# Shaping a Nanobody Against a Putative Methyltransferase

The target was a putative methyltransferase from Clostridiaceae, possibly a single domain of it.

Target sequence: MDKITLLKMIYEKESAVNQVDDQNISLEDLISGDRKLRKLISDLQSEQLVQYTNSKITLTNMGKYLAKIL

Starting nanobody, numbered sequentially: QVQLQESGGGLVQAGGSLRLSCAASGGSIKNAVAAWFRQAPGKAREFAAGISPSGGDIDYEDSVKGRFTISRDNAKNTMYLQMNSLKPEDTAVYYCAAIYVYYNLSTGEYDLSIYWGKGTQVTVSS

Computed backbone of the complex, before any changes:
């Protein structure tokens, strides 16, 4: 898993219509149990590509743009 | 390492125009995503506009769409932001950024590097 793959996965999750959140482990739960994912998210946050909104990880407008074109 | 320097900021009356330039040195921006951000007093730095290396993929924040135009001249190693119909709420420090995607041979993974300019003040008076 690299930064670009993670960015795209968050983009797909945010773009999905009518996703059933209760059938899957949340991204926040996955990150809490995986030090490599936590570092990747921390790096994306320091690069201003993701942010925390109401304790949820969301893409910034730049993050959405990069996820679309990369 | 690429270094970025903005110019073209200043004081302008509402309804006026400014053109910002961002000159790169120490490395080429031809393969970078180029972007402009802005930071108003007491607010977080926010994305304003982005343009892909080829120029084919452009996006704008809703509040500037139709008024601002991002462009690039890879031969001059420079990106631009044309700002028209300026409003007092456009008052901010404007930063350019160059975003590179590269393959990190040490990790075997793709990675991102973002280089920031120093910022240029834009002040729009009523």
């Amino acid at each position: 898993m690299d930064k670009i793959t993670l960015l795209k996965m968050i983009y797909e999750k945010e773009s999905a219509v009518n996703q059933v959140d209760d059938q899957n482990i949340s991204l926040e739960d996955l990150i809490s149990g995986d030090r490599k994912l936590r570092k990747l998210i921390s790096d994306l946050q320091s690069e201003q590509l993701v942010q925390y909104t109401n304790s949820k990880i969301t893409l910034t407008n730049m993050g959405k743009y990069l996820a679309k074109i990369l | 390492q690429v270094q970025l320097q903005e110019s073209g900021g200043g004081l302008v009356q509402a309804g006026g125009s400014l053109r910002l330039s961002c000159a790169a040195s120490g490395g080429s921006i031809k393969n970078a995503v180029a972007a402009w951000f802005r930071q108003a007093p007491g607010k977080a730095r926010e994305f304003a506009a982005g343009i892909s290396p080829s120029g084919g993929d452009i996006d704008y924040e809703d509040s500037v769409k139709g008024r601002f135009t991002i462009s690039r001249d890879n031969a001059k190693n420079t990106m631009y932001l044309q700002m028209n119909s300026l409003k007092p709420e456009d008052t901010a420090v404007y930063y350019c950024a160059a975003i590179y995607v590269y393959y990190n041979l040490s990790t075997g993974e793709y990675d991102l590097s973002i280089y920031w300019g120093k910022g240029t003040q834009v002040t729009v008076s009523s």

All structures and binding outcomes described here were predicted by computation, and none was measured.

## The CDR3 contacts

The first variant changed binder Gly50 to Phe in CDR2 and Leu112 to Val in CDR3. Gly50 had grazed target Tyr65, and Leu112 had rested against target Ile4. The pair was predicted to be a setback, so the starting design remained the incumbent. No reliable complex emerged, leaving crowding at 50 and lost reach at 112 as possible causes.

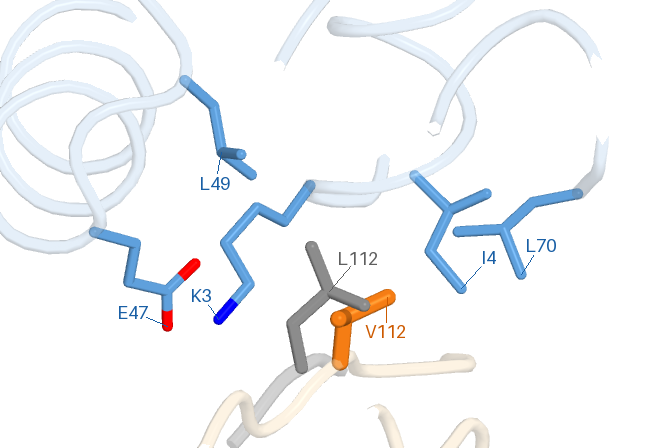
Binder Leu112 to Val near target Lys3, Ile4, Glu47, Leu49 and Leu70, with the old side chain gray, the new orange and the target blue. Only one of the repeated predictions is pictured each time, with dashes for its possible hydrogen bonds; some don't hold up in repeat predictions, and the text doesn't count them.

Next, binder Tyr110 became Trp and Ser113 became Asp. Tyr110 had made a backbone hydrogen bond with target Asp2, while Ser113 had no stable contact. Given these substitutions, predicted binding rose, and both were carried forward. Trp110 kept the bond and added packing against target Asp2 and Ile4. Asp113 found no partner, suggesting that the larger ring helped, although the two were not separated.

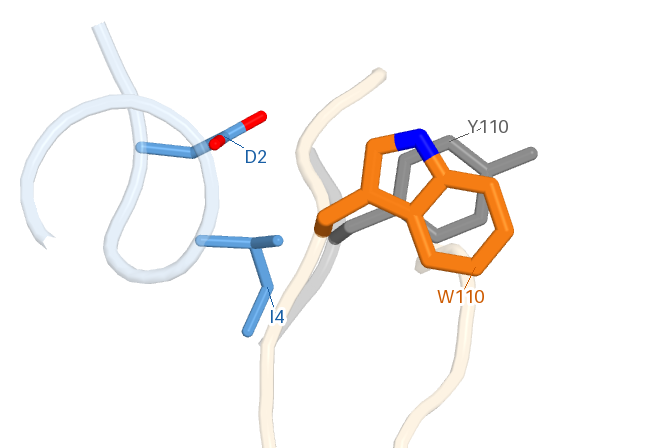
Binder Tyr110 to Trp beside target Asp2 and Ile4.

Binder Ile114, which lay against target Glu47, was shortened to Val. With Val present, the binder's hold was expected to loosen, and the incumbent stayed. Val114 scarcely reached Glu47, so removing one carbon probably cost useful packing.

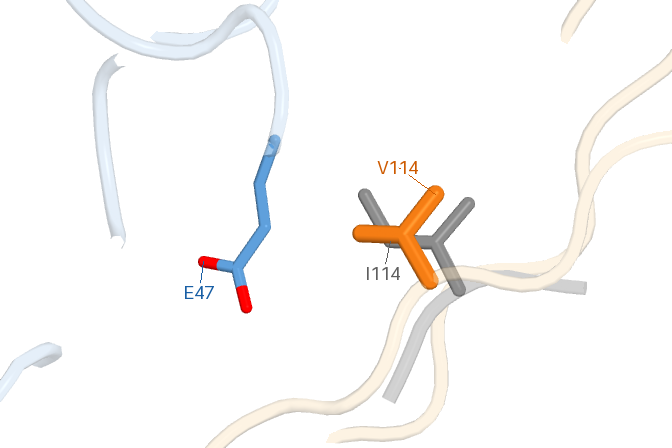
Binder Ile114 to Val beside target Glu47.

Binder Glu109 to Trp was paired with Leu112 to Met. Glu109 had touched target Asp2 and formed a salt bridge with Lys36, while Leu112 nestled among target Ile4, Glu47 and Leu49. Taken together, the substitutions appeared to strongly disfavor predicted binding and were discarded. The binder could not be placed with confidence. Either losing the charge or exchanging branched leucine for flexible methionine might have been responsible.

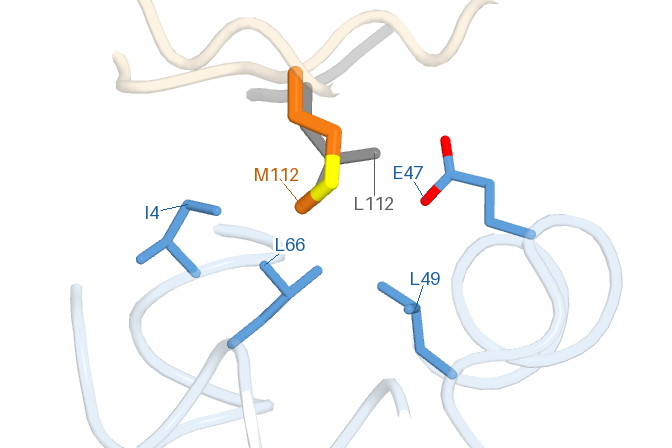
Binder Leu112 to Met among target Ile4, Glu47, Leu49 and Leu66.

Binder Ile114, still against target Glu47, was then changed to Met. This was predicted to be a large improvement, and the variant became the incumbent. Met114 contacted the same residue; elsewhere, binder Ala35 gained packing with target Met62, and binder Trp110 lost its packing with target Asp2. Binder Asp111 also no longer sat close to target Glu47. The longer side chain may have seated the loop better, easing that repulsion.

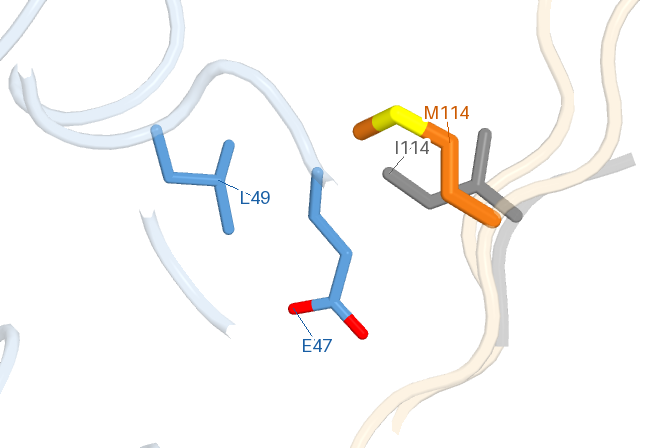
Binder Ile114 to Met beside target Glu47 and Leu49.

## CDR2 and CDR3 across the target's helices

Binder Asp57 to Ser, in CDR2, accompanied Leu112 to Tyr. Asp57 had made a backbone hydrogen bond with target Tyr65 and touched Ile69; Leu112 had contacted target Ile4, Glu47 and Leu49. Predicted binding dropped, and neither was kept. Ser57 lost the bond and only brushed Ile69. Tyr112 met target Lys3, Ile4 and Glu47, hydrogen bonding to the last, but lost Leu49. Several contacts shifted elsewhere, suggesting that the binder had settled less favorably.

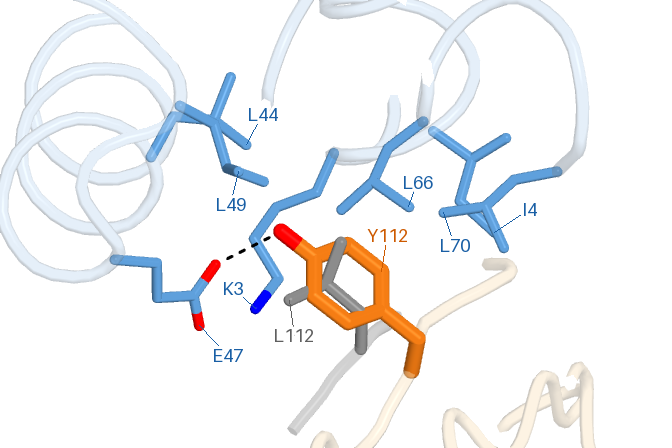
Binder Leu112 to Tyr among target residues including Lys3, Ile4, Glu47 and Leu49.

Another variant changed binder Gly50 to Ser and Asp111 to Phe. Gly50 by now had a backbone hydrogen bond with target Tyr65, and Asp111 lay against target Lys3 in a salt bridge. With both substitutions present, the hold was expected to loosen greatly, and they were rejected. No dependable binding geometry was found. Phenylalanine could not replace the charge pairing, a plausible cause, though serine might also have crowded position 50.

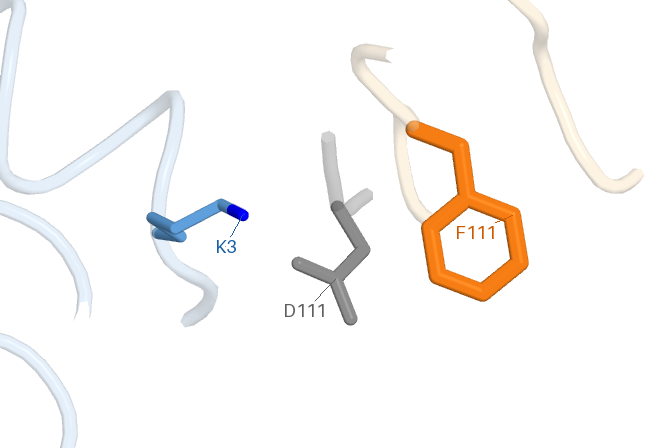
Binder Asp111 to Phe beside target Lys3.

Binder Met114, resting on target Glu47, was enlarged to Trp. On its own, this appeared roughly neutral for predicted binding, so Met stayed. Trp114 hydrogen bonded to Glu47 and packed against target Glu47, Leu49 and Met62, but binder Trp110, Asp111 and Leu112 each lost some packing. The gains and losses probably offset one another.

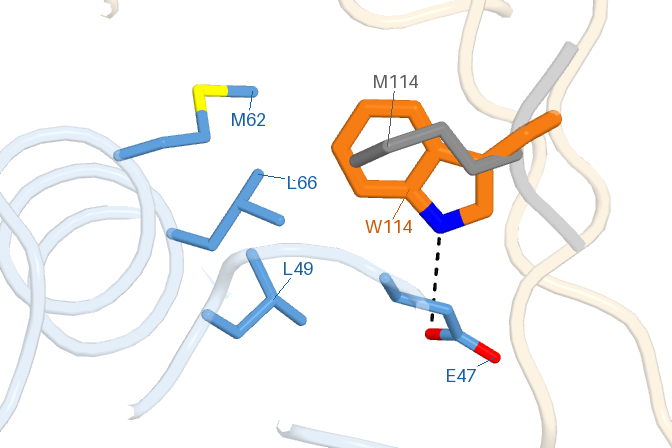
Binder Met114 to Trp among target Glu47, Leu49, Met62 and Leu66.

## Around target Met62 and Tyr65

Binder Ala34 to Leu, in CDR1, came with Asp59 to Tyr, in CDR2. Ala34 had no lasting contact, whereas Asp59 touched target Tyr65 and formed a salt bridge with Lys68. The pair was a predicted improvement and joined the incumbent. Leu34 stayed clear of the target, and Tyr59 packed against Tyr65 without the bridge; hydrogen bonds from binder Gly50 and Glu61 also disappeared. Aromatic packing may have outweighed those losses, or Leu34 may have helped within the nanobody.

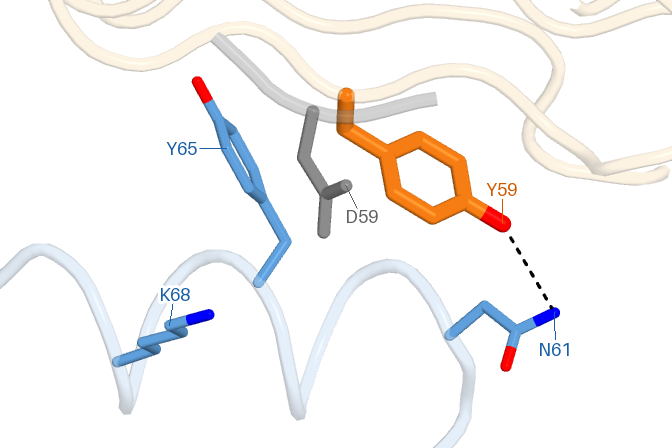
Binder Asp59 to Tyr near target Asn61, Tyr65 and Lys68.

Binder Ile99, a CDR3 residue against target Met62, was trimmed to Val. Predicted binding stayed about level, and Ile was retained. Val99 only skimmed target Met62 and Leu66, implying that close packing here contributed little.

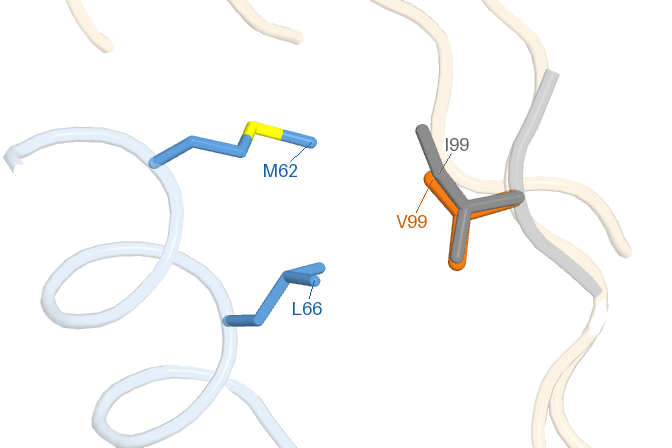
Binder Ile99 to Val near target Met62 and Leu66.

Binder Ile99 to Val was then combined with Val33 to Ile in CDR1. Ile99 had touched target Met62, and Val33 target Leu66 and Ile69. With both present, the binder's grip was expected to hold steady, and the incumbent stood. Ile33 kept the same partners while Val99 again made only glancing contact, suggesting that both sites tolerated small hydrophobic changes.

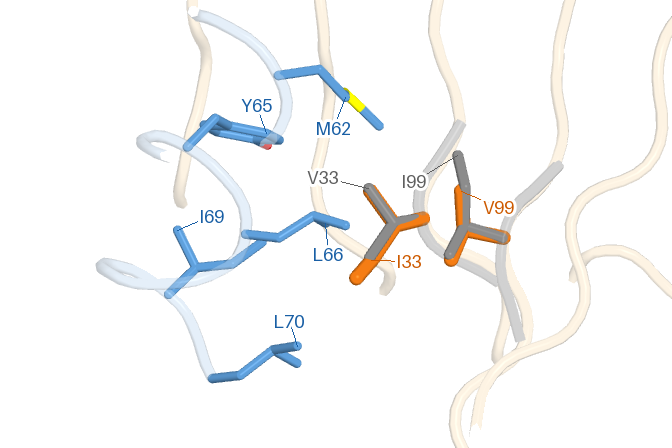
Binder Val33 to Ile and Ile99 to Val near target Met62, Tyr65, Leu66, Ile69 and Leu70.

## The rim and center of the interface

Binder Pro53 to Arg, in CDR2, was paired with Asn104 to Asp, in CDR3. Neither original residue had consistently touched the target. Together the substitutions appeared neutral for predicted binding and were not adopted. The new side chains made no stable contacts either, so their charges were probably too distant to matter.

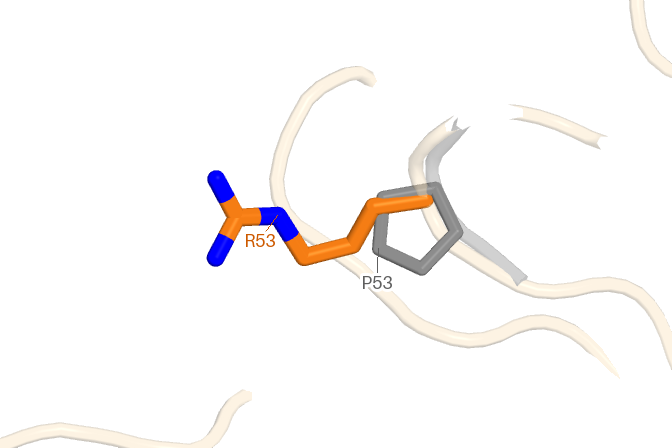
Binder Pro53 to Arg, with no target residue near enough to draw.

Binder Tyr59 was returned to Asp and Met114 to Ile; they had rested on target Tyr65 and Glu47, respectively. This was predicted to be a large setback, and the incumbent remained. Both replacements kept those partners, so contacts alone did not explain the loss. It did agree with the earlier advantage of Met114, and Asp59 had not recovered its salt bridge.

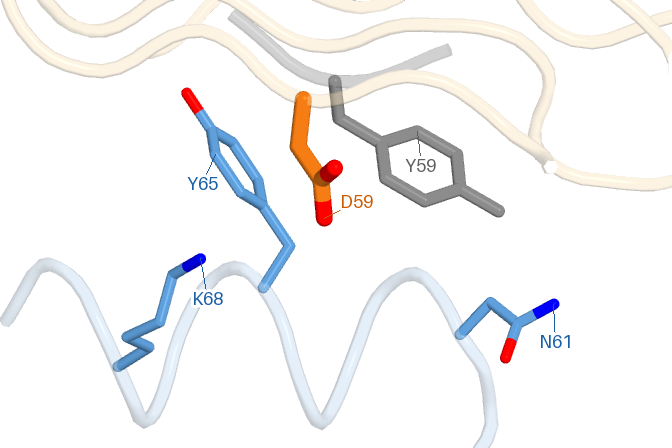
Binder Tyr59 to Asp near target Asn61, Tyr65 and Lys68.

Binder Val33, against target Leu66 and Ile69, was next changed to Ile alone. Computed binding stayed about level, and Val was kept. Ile33 met the same residues, its extra carbon apparently adding little.

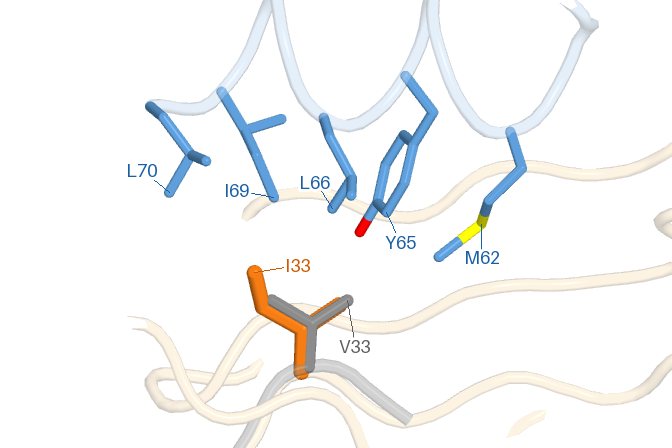
Binder Val33 to Ile near target Met62, Tyr65, Leu66, Ile69 and Leu70.

Binder Tyr59 to Asp was also combined with Trp110 to Tyr. Tyr59 had contacted target Tyr65, while Trp110 touched target Ile4 and made a backbone hydrogen bond with Asp2. With both reversions present, the hold was expected to loosen, and neither was kept. Those contacts survived, Asp59 regained its bridge to target Lys68, and binder Gly50 recovered its hydrogen bond. Larger aromatic surfaces therefore seemed worth more than these polar contacts, though each position's share was unresolved.

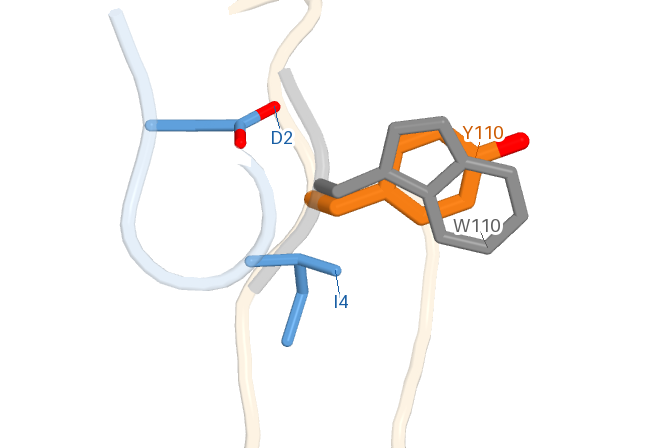
Binder Trp110 to Tyr beside target Asp2 and Ile4.

Binder Ser52 to Met, in CDR2, accompanied Ile99 to Val. Ser52 had made a backbone hydrogen bond with target Tyr65, and Ile99 had touched target Met62. Together they appeared to strongly disfavor predicted binding and were rejected. Met52 lost the bond and leaned on target Ile69, while Val99 again made only faint contact. Since Val99 alone had been neutral, Met52 was the probable cause, perhaps because its bulk displaced CDR2.

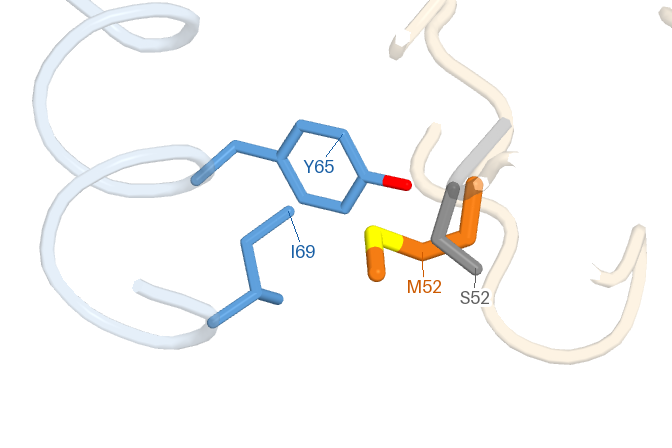
Binder Ser52 to Met beside target Tyr65 and Ile69.

## What the target wants from a binder

The best design carried Ala34 to Leu, Asp59 to Tyr, Tyr110 to Trp, Ser113 to Asp and Ile114 to Met. Its interface was modelled with confidence, and its predicted binding was far better than at the start.

Final sequence: QVQLQESGGGLVQAGGSLRLSCAASGGSIKNAVLAWFRQAPGKAREFAAGISPSGGDIYYEDSVKGRFTISRDNAKNTMYLQMNSLKPEDTAVYYCAAIYVYYNLSTGEWDLDMYWGKGTQVTVSS

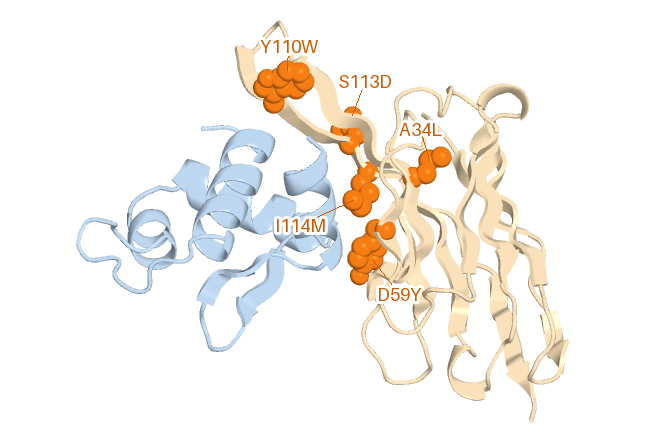
The final complex, with the target pale blue, the binder pale orange and the substituted side chains as orange spheres.

In CDR3, the predictions favored a long hydrophobic side chain at binder position 114, against target Glu47: Met gave the clearest gain, and Trp roughly matched it. On evidence from paired substitutions, they also favored Trp110 and Leu112 against target Ile4, and acidic residues at 109 and 111 facing target Lys36 and Lys3.

Around target Tyr65, they favored a binder with aromatic Tyr59, small residues at 50 and 52, and intact backbone hydrogen bonds at 51, 52 and 57. Binder Phe37 and Phe47 covered target Met62 but were never varied, while binder positions 33 and 99 accepted either Val or Ile.

The predictions argued against Val or Ile at 114 and bulk at 52. Less certainly, they also argued against replacing Gly50 or Leu112, or removing the acidic side chains at 57, 109 and 111.